Researcher: What surface does this nanobody cover on its target, an N-acetyltransferase domain-containing protein?

The target sequence: MDAPAALELRIVPANEATWDDLQTILTGTAGNCQCQRQRLGDRDWWHMPPSERGAILREETHCDDPRAAETIGLVAYDGDEPVAWCAVDRRSVFGRLRGSPVPWAGRDEDKDDDTVWAIACMIVRKGHRGRGHTYPLVAAAVEHARARGAAAIEGYPLLTAGSQVIWDELNVGALGPFTAAGFAEITHPTKRRLVMRLDL

The starting binder: QVQLVESGGGLVQAGGSLRLSCAASGSTSTFYLMGWYRQAPGKQREVVATSYGPGIPLYADSVKGRFTISRDNDKNTVDLQMNNLKPEDTADYYCRASGFSSGLSNLDYWGQGTQVTVSS

In silico complex, binder last:
Amino acid sequence: MDAPAALELRIVPANEATWDDLQTILTGTAGNCQCQRQRLGDRDWWHMPPSERGAILREETHCDDPRAAETIGLVAYDGDEPVAWCAVDRRSVFGRLRGSPVPWAGRDEDKDDDTVWAIACMIVRKGHRGRGHTYPLVAAAVEHARARGAAAIEGYPLLTAGSQVIWDELNVGALGPFTAAGFAEITHPTKRRLVMRLDL
Amino acid sequence: QVQLVESGGGLVQAGGSLRLSCAASGSTSTFYLMGWYRQAPGKQREVVATSYGPGIPLYADSVKGRFTISRDNDKNTVDLQMNNLKPEDTADYYCRASGFSSGLSNLDYWGQGTQVTVSS
Repeated sequence: MDAPAALELRIVPANEATWDDLQTILTGTAGNCQCQRQRLGDRDWWHMPPSERGAILREETHCDDPRAAETIGLVAYDGDEPVAWCAVDRRSVFGRLRGSPVPWAGRDEDKDDDTVWAIACMIVRKGHRGRGHTYPLVAAAVEHARARGAAAIEGYPLLTAGSQVIWDELNVGALGPFTAAGFAEITHPTKRRLVMRLDL
Repeated sequence: QVQLVESGGGLVQAGGSLRLSCAASGSTSTFYLMGWYRQAPGKQREVVATSYGPGIPLYADSVKGRFTISRDNDKNTVDLQMNNLKPEDTADYYCRASGFSSGLSNLDYWGQGTQVTVSS
């Protein structure tokens, strides 16, 4: 099967998930990052202790707070098992994207346009990878952004087929889920990096 | 209360075609996922085709090139055009739709199924 079958996932805004469930997804290397790589510039990221990265993520997700008006991401469940995480918010929230050349090269974009959203990070729980979970996750992120008034949503996937190991520790995702969700390539600024966009 | 209603199943000779249709009634939500699954006797349910939006649909390897999924978001319908049918395509076919309600939880719906039998 060219793409793994989507399982019966339940995908919720992170404020409707527990903090413990999100931390289960982020174990290991992802736990050290706490998905802060895209929000923090390199200097701040490298100097921030993992415990502080976690505290920021907890505040921004509003886990355990179903009444929260906002959250920075989505959590996916297979039955009761937390299996995947997606950081999705207004593009301007992700400070590292603002400073990175990839999203902007060859474009005349207003970096402060808060009607444009981004899928900045996706993490699939260790032991649950290779099952196609990012396909429904990207599709759900699109609908999450649409429901919150987004005019467009972007992603910045890596082309990994036949490629060397990537030094970038960012979990920006593979191309397939974005093309399936209807994103179109806008630019191809490096050999491996694409800017993908879906107007809403 | 969303109901998914499949139609278009039946008996067909090998090499023939069928078009399955699925309509979502009672929904005002946009579905982020619509798809077709099947279950042959004694086997587990498997994916046939999934649409995750206006982009390129995903197909099981066994049906790629023969089946085409299409959606009409205005009518909340998803169809499966099945060409060059083979006896191994014999199964109950189920429609699936997953919705995302504003900031709460996604809603996952399944139809009751429609039987497809392909005779040699």

Modeller: It covers a strand near the target's N-terminus and neighbouring alanine-rich helices. Every structure and outcome here is a computed view of the interface, not a laboratory measurement. Numbering is sequential along each chain, with no antibody scheme.

Researcher: We begin with binder Tyr52 to Asn, Ile56 to Ser and Ser105 to Asp. Tyr52 rests on target Tyr135, Pro136, Ala139 and Ala180, Ile56 shares a backbone hydrogen bond with target Thr179, and Ser105 has no regular partner. Do these mutations leave binding intact?

Modeller: No, they severely impair predicted binding, so the start remains the working design. No reliable placement emerges. Stripping an aromatic ring from a nonpolar patch is a plausible cause, though not isolated.

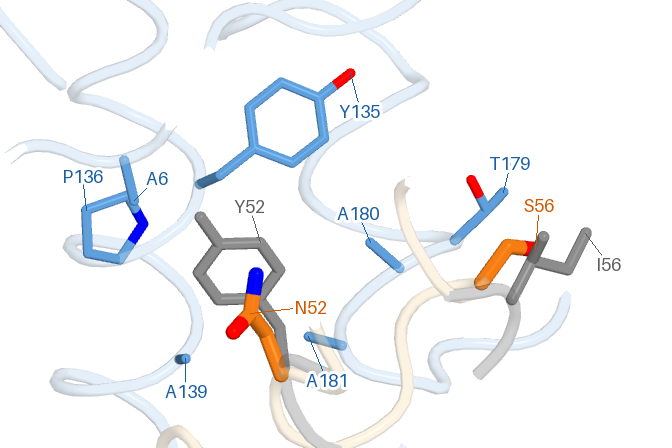
Tyr52 to Asn and Ile56 to Ser on the earlier pose near target Tyr135 and Thr179, with old side chains gray, new ones orange and target residues blue. Dashes in these pictures mark polar contacts in a single prediction; the discussion ignores those that don't recur across predictions.

Researcher: Binder Tyr59 has no lasting contact, and Gly103 grazes target Glu16. True or false: with Tyr59 to Phe and Gly103 to Asn, predicted binding falls below the working design's.

Modeller: True, it is predicted to bind less well, so neither stays. Neither new residue engages. The binder shifts and its Tyr52 leaves target Pro136 and Ala139, which may account for the loss.

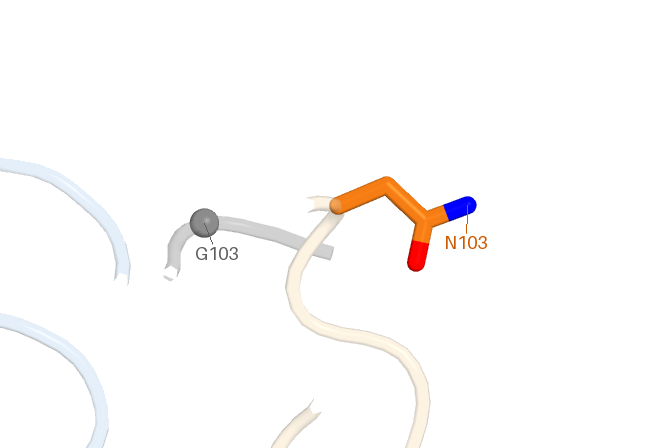
Gly103 to Asn, with the old binder laid onto the new pose.

Researcher: Binder Leu104 brushes target Glu16, while Asp108 has no steady partner. Can you tell me whether Leu104 to Gln with Asp108 to Phe damages the interface?

Modeller: No, predicted binding benefits, and both join the working design. Gln104 makes no steady contact, but Phe108 lies along target Glu8, Leu9 and Arg10. Covering that stretch with a ring may supply the gain.

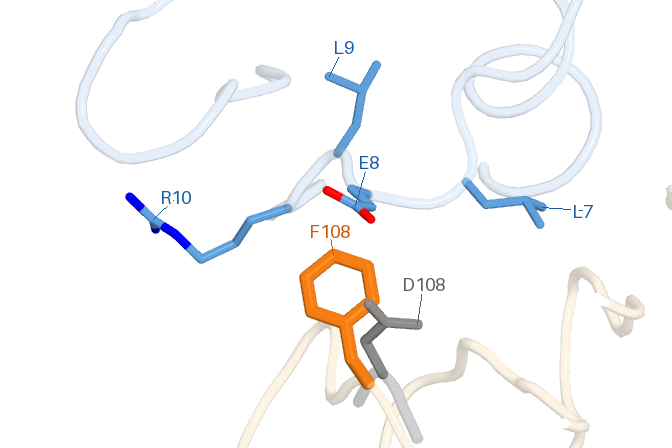
Asp108 to Phe beside target Glu8, Leu9 and Arg10.

Researcher: Binder Ser105 now hydrogen-bonds to target Glu16, and Tyr52 occupies its original patch. With Tyr52 to Trp and Ser105 to Ile, would binding suffer?

Modeller: Yes, greatly in the prediction, and both are dropped. The pose shifts, Trp52 trades target Ala139 for Pro4, and Ile105 only skims target Ile11. The larger ring may fit poorly, and isoleucine cannot replace the hydroxyl's bond.

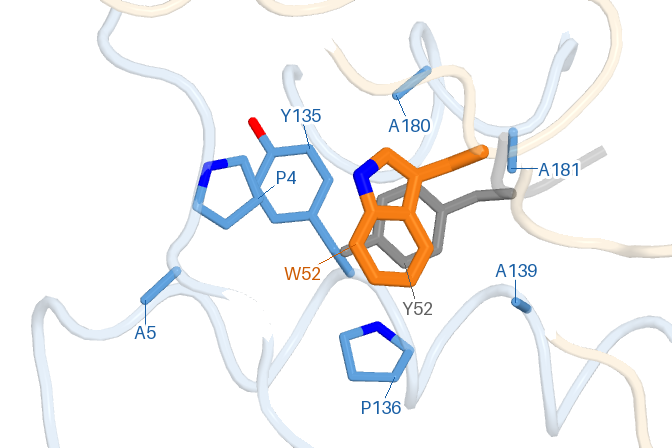
Tyr52 to Trp among target Pro4, Tyr135, Pro136 and Ala180.

Researcher: Binder Leu58 meets target Pro4 and Tyr135. Asn106 touches target Arg10 and Ile11, bonding to the latter's backbone. Is Leu58 to Val with Asn106 to Ser expected to enhance or reduce affinity?

Modeller: It is expected to enhance it, and both are kept. Val58 retains those partners and adds target Ala3. Ser106 gains a backbone-to-backbone hydrogen bond with target Ile11, perhaps because a smaller side chain lets the chains approach. Either mutation could be responsible.

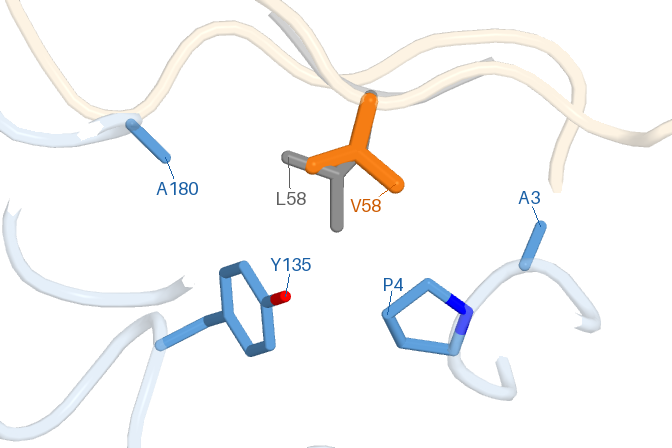
Leu58 to Val near target Ala3, Pro4 and Tyr135.

Researcher: Binder Pro54 sits against target Gly182, and Phe108 against target Glu8. Evaluate Pro54 to Phe with Phe108 to Tyr.

Modeller: Predicted affinity decreases, so the working design stands. Tyr108 keeps its contact, while Phe54 only grazes target Ala181 and Gly182. Compact, rigid proline may suit this turn better.

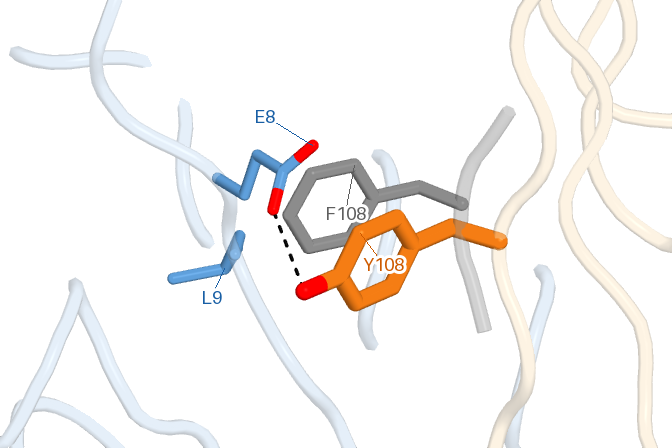
Phe108 to Tyr beside target Glu8 and Leu9.

Researcher: Binder Leu33 lightly touches target Pro136, and Ile56 both leans on target Thr179 and bonds to its backbone. Do Leu33 to Ile and Ile56 to Pro leave binding intact?

Modeller: No, they impair modelled binding and are set aside. Ile33 settles against target Pro136, but Pro56 meets target Thr179 without the hydrogen bond. Proline lacks an amide hydrogen and restricts the backbone, which probably disrupts that pairing.

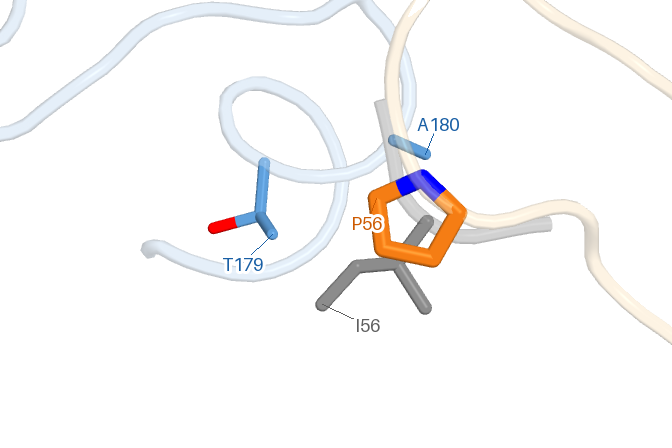
Ile56 to Pro beside target Thr179 and Ala180.

Researcher: Binder Tyr32 nestles among target Ile11, Ala139, Ala140 and Glu143. Arg96 bonds to target Leu7's backbone, and Gly103 grazes target Glu16. True or false: Tyr32 to Phe, Arg96 to Ala and Gly103 to Asn together weaken predicted binding.

Modeller: False; it is predicted to bind about as well, and the working design is unchanged. The pose differs: Phe32 touches only target Glu143, Ala96 loses contact, and Asn103 still brushes target Glu16. The contacts don't explain the even result.

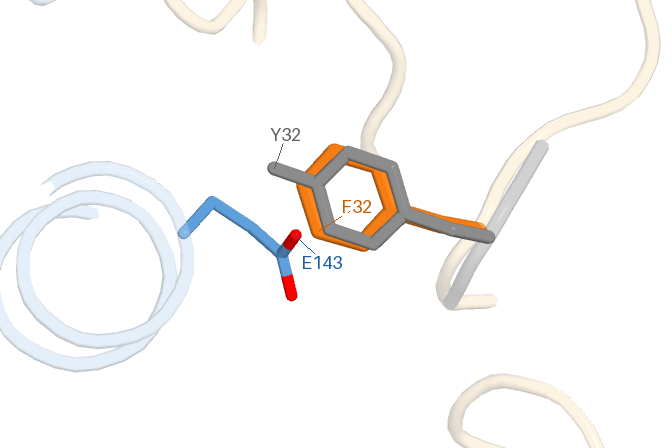
Tyr32 to Phe near target Glu143, with the old binder laid onto the new pose.

Researcher: Binder Tyr32 sits in that same hollow, and Gly55 pairs backbones with target Ala180. Can you tell me whether Tyr32 to Asn with Gly55 to Ile damages the interface?

Modeller: Yes, predicted binding suffers badly, and neither is kept. The binder finds no dependable position. Asparagine may underfill the hollow, while branched isoleucine may distort a turn that glycine allows.

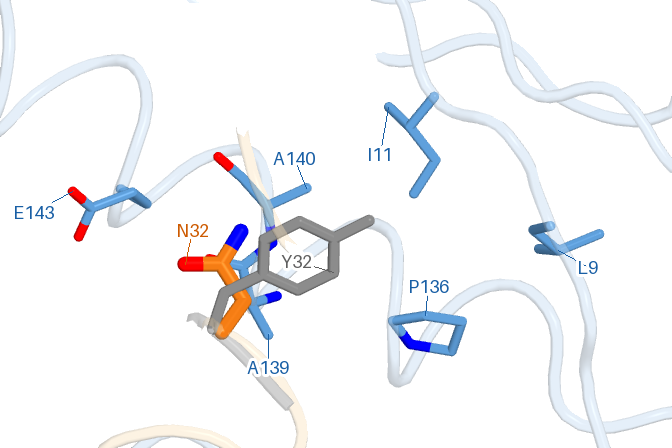
Tyr32 to Asn on the earlier pose, near target Ile11, Ala139, Ala140 and Glu143.

Researcher: Binder Gly53 skims target Ala180 and Ala181. If we combine Gly53 to Pro with Tyr32 to Phe in the hollow, would binding suffer?

Modeller: Yes, a large loss is predicted, so both are discarded. No convincing pose appears. Phe32 is tolerated in the earlier step, albeit in another pose, so suspicion falls on proline constraining CDR2.

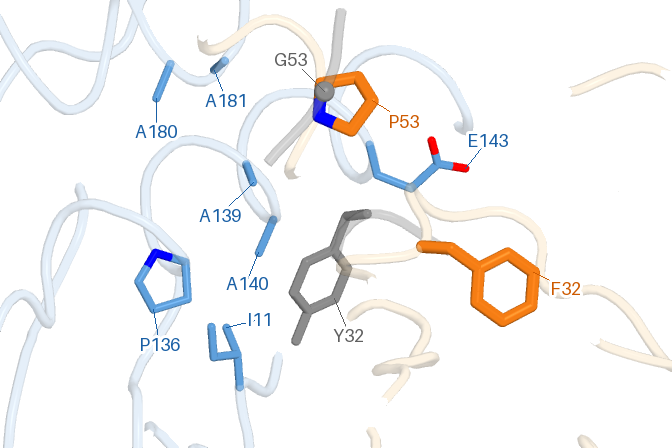
Tyr32 to Phe and Gly53 to Pro on the earlier pose, near target Ile11, Glu143 and Ala180.

Researcher: Binder Gln104 now rests on target Pro13, with Tyr32 still in its hollow. Is Tyr32 to Glu with Gln104 to His expected to enhance or reduce affinity?

Modeller: It is expected to reduce it sharply, and neither stays. The placement is unresolved. Burying a carboxylate among nonpolar residues beside target Glu143 would probably be costly, though His104 may contribute.

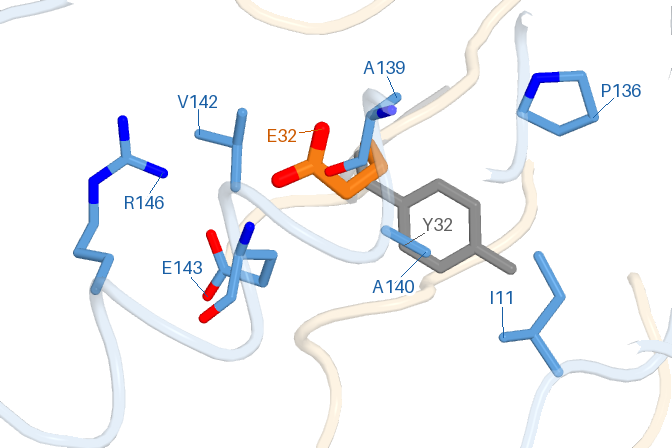
Tyr32 to Glu on the earlier pose, near target Ile11, Ala139 and Glu143.

Researcher: Binder Phe100 lies against target Ala140, Glu143 and His144, and Pro54 against target Gly182. Evaluate Pro54 to Tyr with Phe100 to Leu.

Modeller: Computed affinity decreases, so the working design stands. Tyr54 makes only glancing contacts, and Leu100 swaps target Ala140 for Ile11. Binder Gly103 gains a hydrogen bond to target Glu16, but binder Ser105 and Ser106 lose their bonds. Phe100 may help position CDR3, or an aromatic at 54 may again be unwelcome.

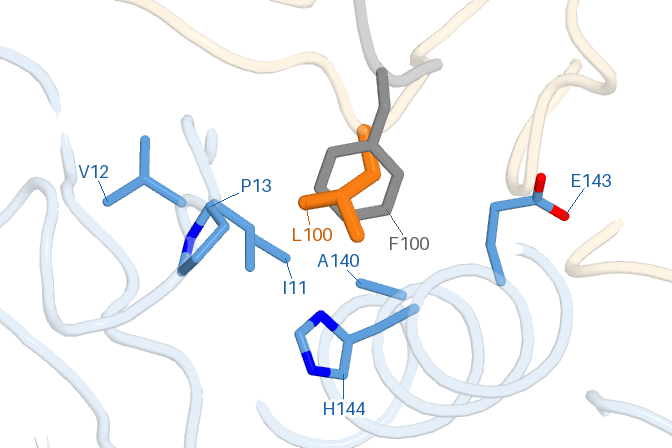
Phe100 to Leu among target Ile11, Ala140, Glu143 and His144.

Researcher: Binder Tyr52 covers the patch around target Tyr135, and Gly55 bonds to target Ala180. Do Tyr52 to Val and Gly55 to Asp leave binding intact?

Modeller: No, they heavily impair predicted binding and are dropped. No trustworthy pose remains. Valine may be too short to cover the patch, and aspartate may strain the turn; this step cannot separate them.

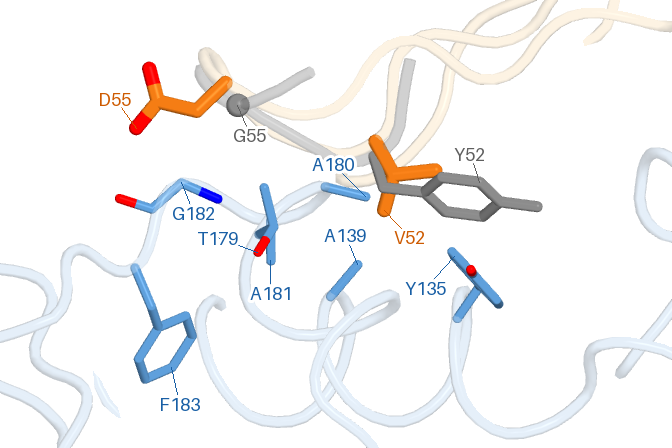
Tyr52 to Val and Gly55 to Asp on the earlier pose, near target Tyr135, Ala139 and Ala180.

Researcher: Binder Ser105 hydrogen-bonds to target Glu16, and Ser106 to target Ile11. True or false: with Ser105 to Lys and Ser106 to Asn, predicted binding falls short of the working design's.

Modeller: True, it is predicted to bind less well, so both serines stay. Lys105 just reaches target Arg10, and Asn106 disengages. The lost hydrogen bonds seem to outweigh a new salt bridge between binder Arg96 and target Glu8.

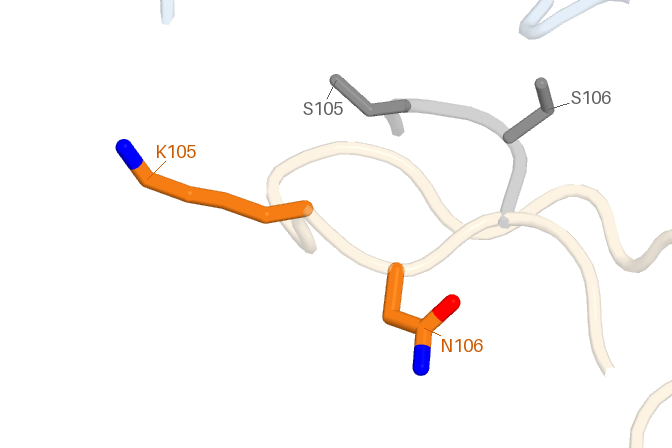
Ser105 to Lys and Ser106 to Asn, with the old binder laid onto the new pose.

Researcher: Binder Tyr32 fills its hollow, Gln104 touches target Pro13, and Leu107 has no regular partner. Can you tell me whether Tyr32 to Phe, Gln104 to Gly and Leu107 to Glu damage the interface?

Modeller: No, predicted binding benefits, and all three are adopted. Phe32 keeps the tyrosine's partners, Gly104 brushes target Ile11, Pro13 and Glu16, and Glu107 makes no lasting contact. The hydroxyl appears dispensable and glycine might relax the loop, but the contacts don't reveal which mutation helps.

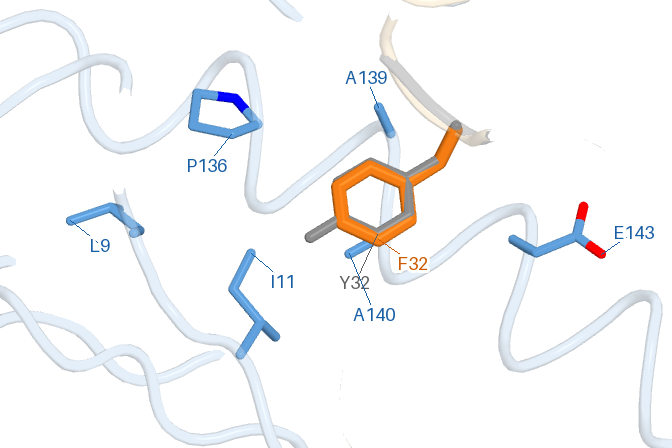
Tyr32 to Phe among target Ile11, Ala139, Ala140 and Glu143.

Researcher: Which design comes out best overall?

Modeller: That one, predicted to bind far better than the start. It carries Tyr32 to Phe, Leu58 to Val, Leu104 to Gly, Asn106 to Ser, Leu107 to Glu and Asp108 to Phe, and its interface is modelled with confidence.

Its sequence: QVQLVESGGGLVQAGGSLRLSCAASGSTSTFFLMGWYRQAPGKQREVVATSYGPGIPVYADSVKGRFTISRDNDKNTVDLQMNNLKPEDTADYYCRASGFSSGGSSEFYWGQGTQVTVSS

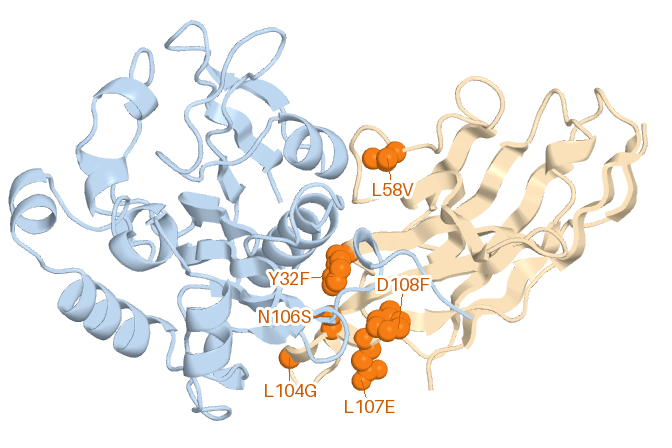
The whole final complex, with the target pale blue, the binder pale orange and side chains that differ from the start as orange spheres.

Researcher: What does this target want from a binder?

Modeller: The predictions favor aromatic rings against its helices: binder Phe32 by target Ala139 and Ala140, Tyr52 by target Tyr135 and Pro136, and Phe100 by target His144. Binder Val58 adds compact nonpolar contact with target Tyr135, while Phe108 covers target Glu8, which also forms a salt bridge with binder Arg96.

They also favor close hydrogen bonding: the backbones of binder Gly55 and Ile56 with target Ala180 and Thr179, and small, polar Ser105 and Ser106 with target Glu16 and Ile11.

In the binder, they disfavor asparagine or glutamate at 32, smaller or bulkier replacements for Tyr52, aromatics at 54, proline at 53 or 56, and larger residues at 55, 105 or 106. Since every step combines mutations, each of these preferences is an inference.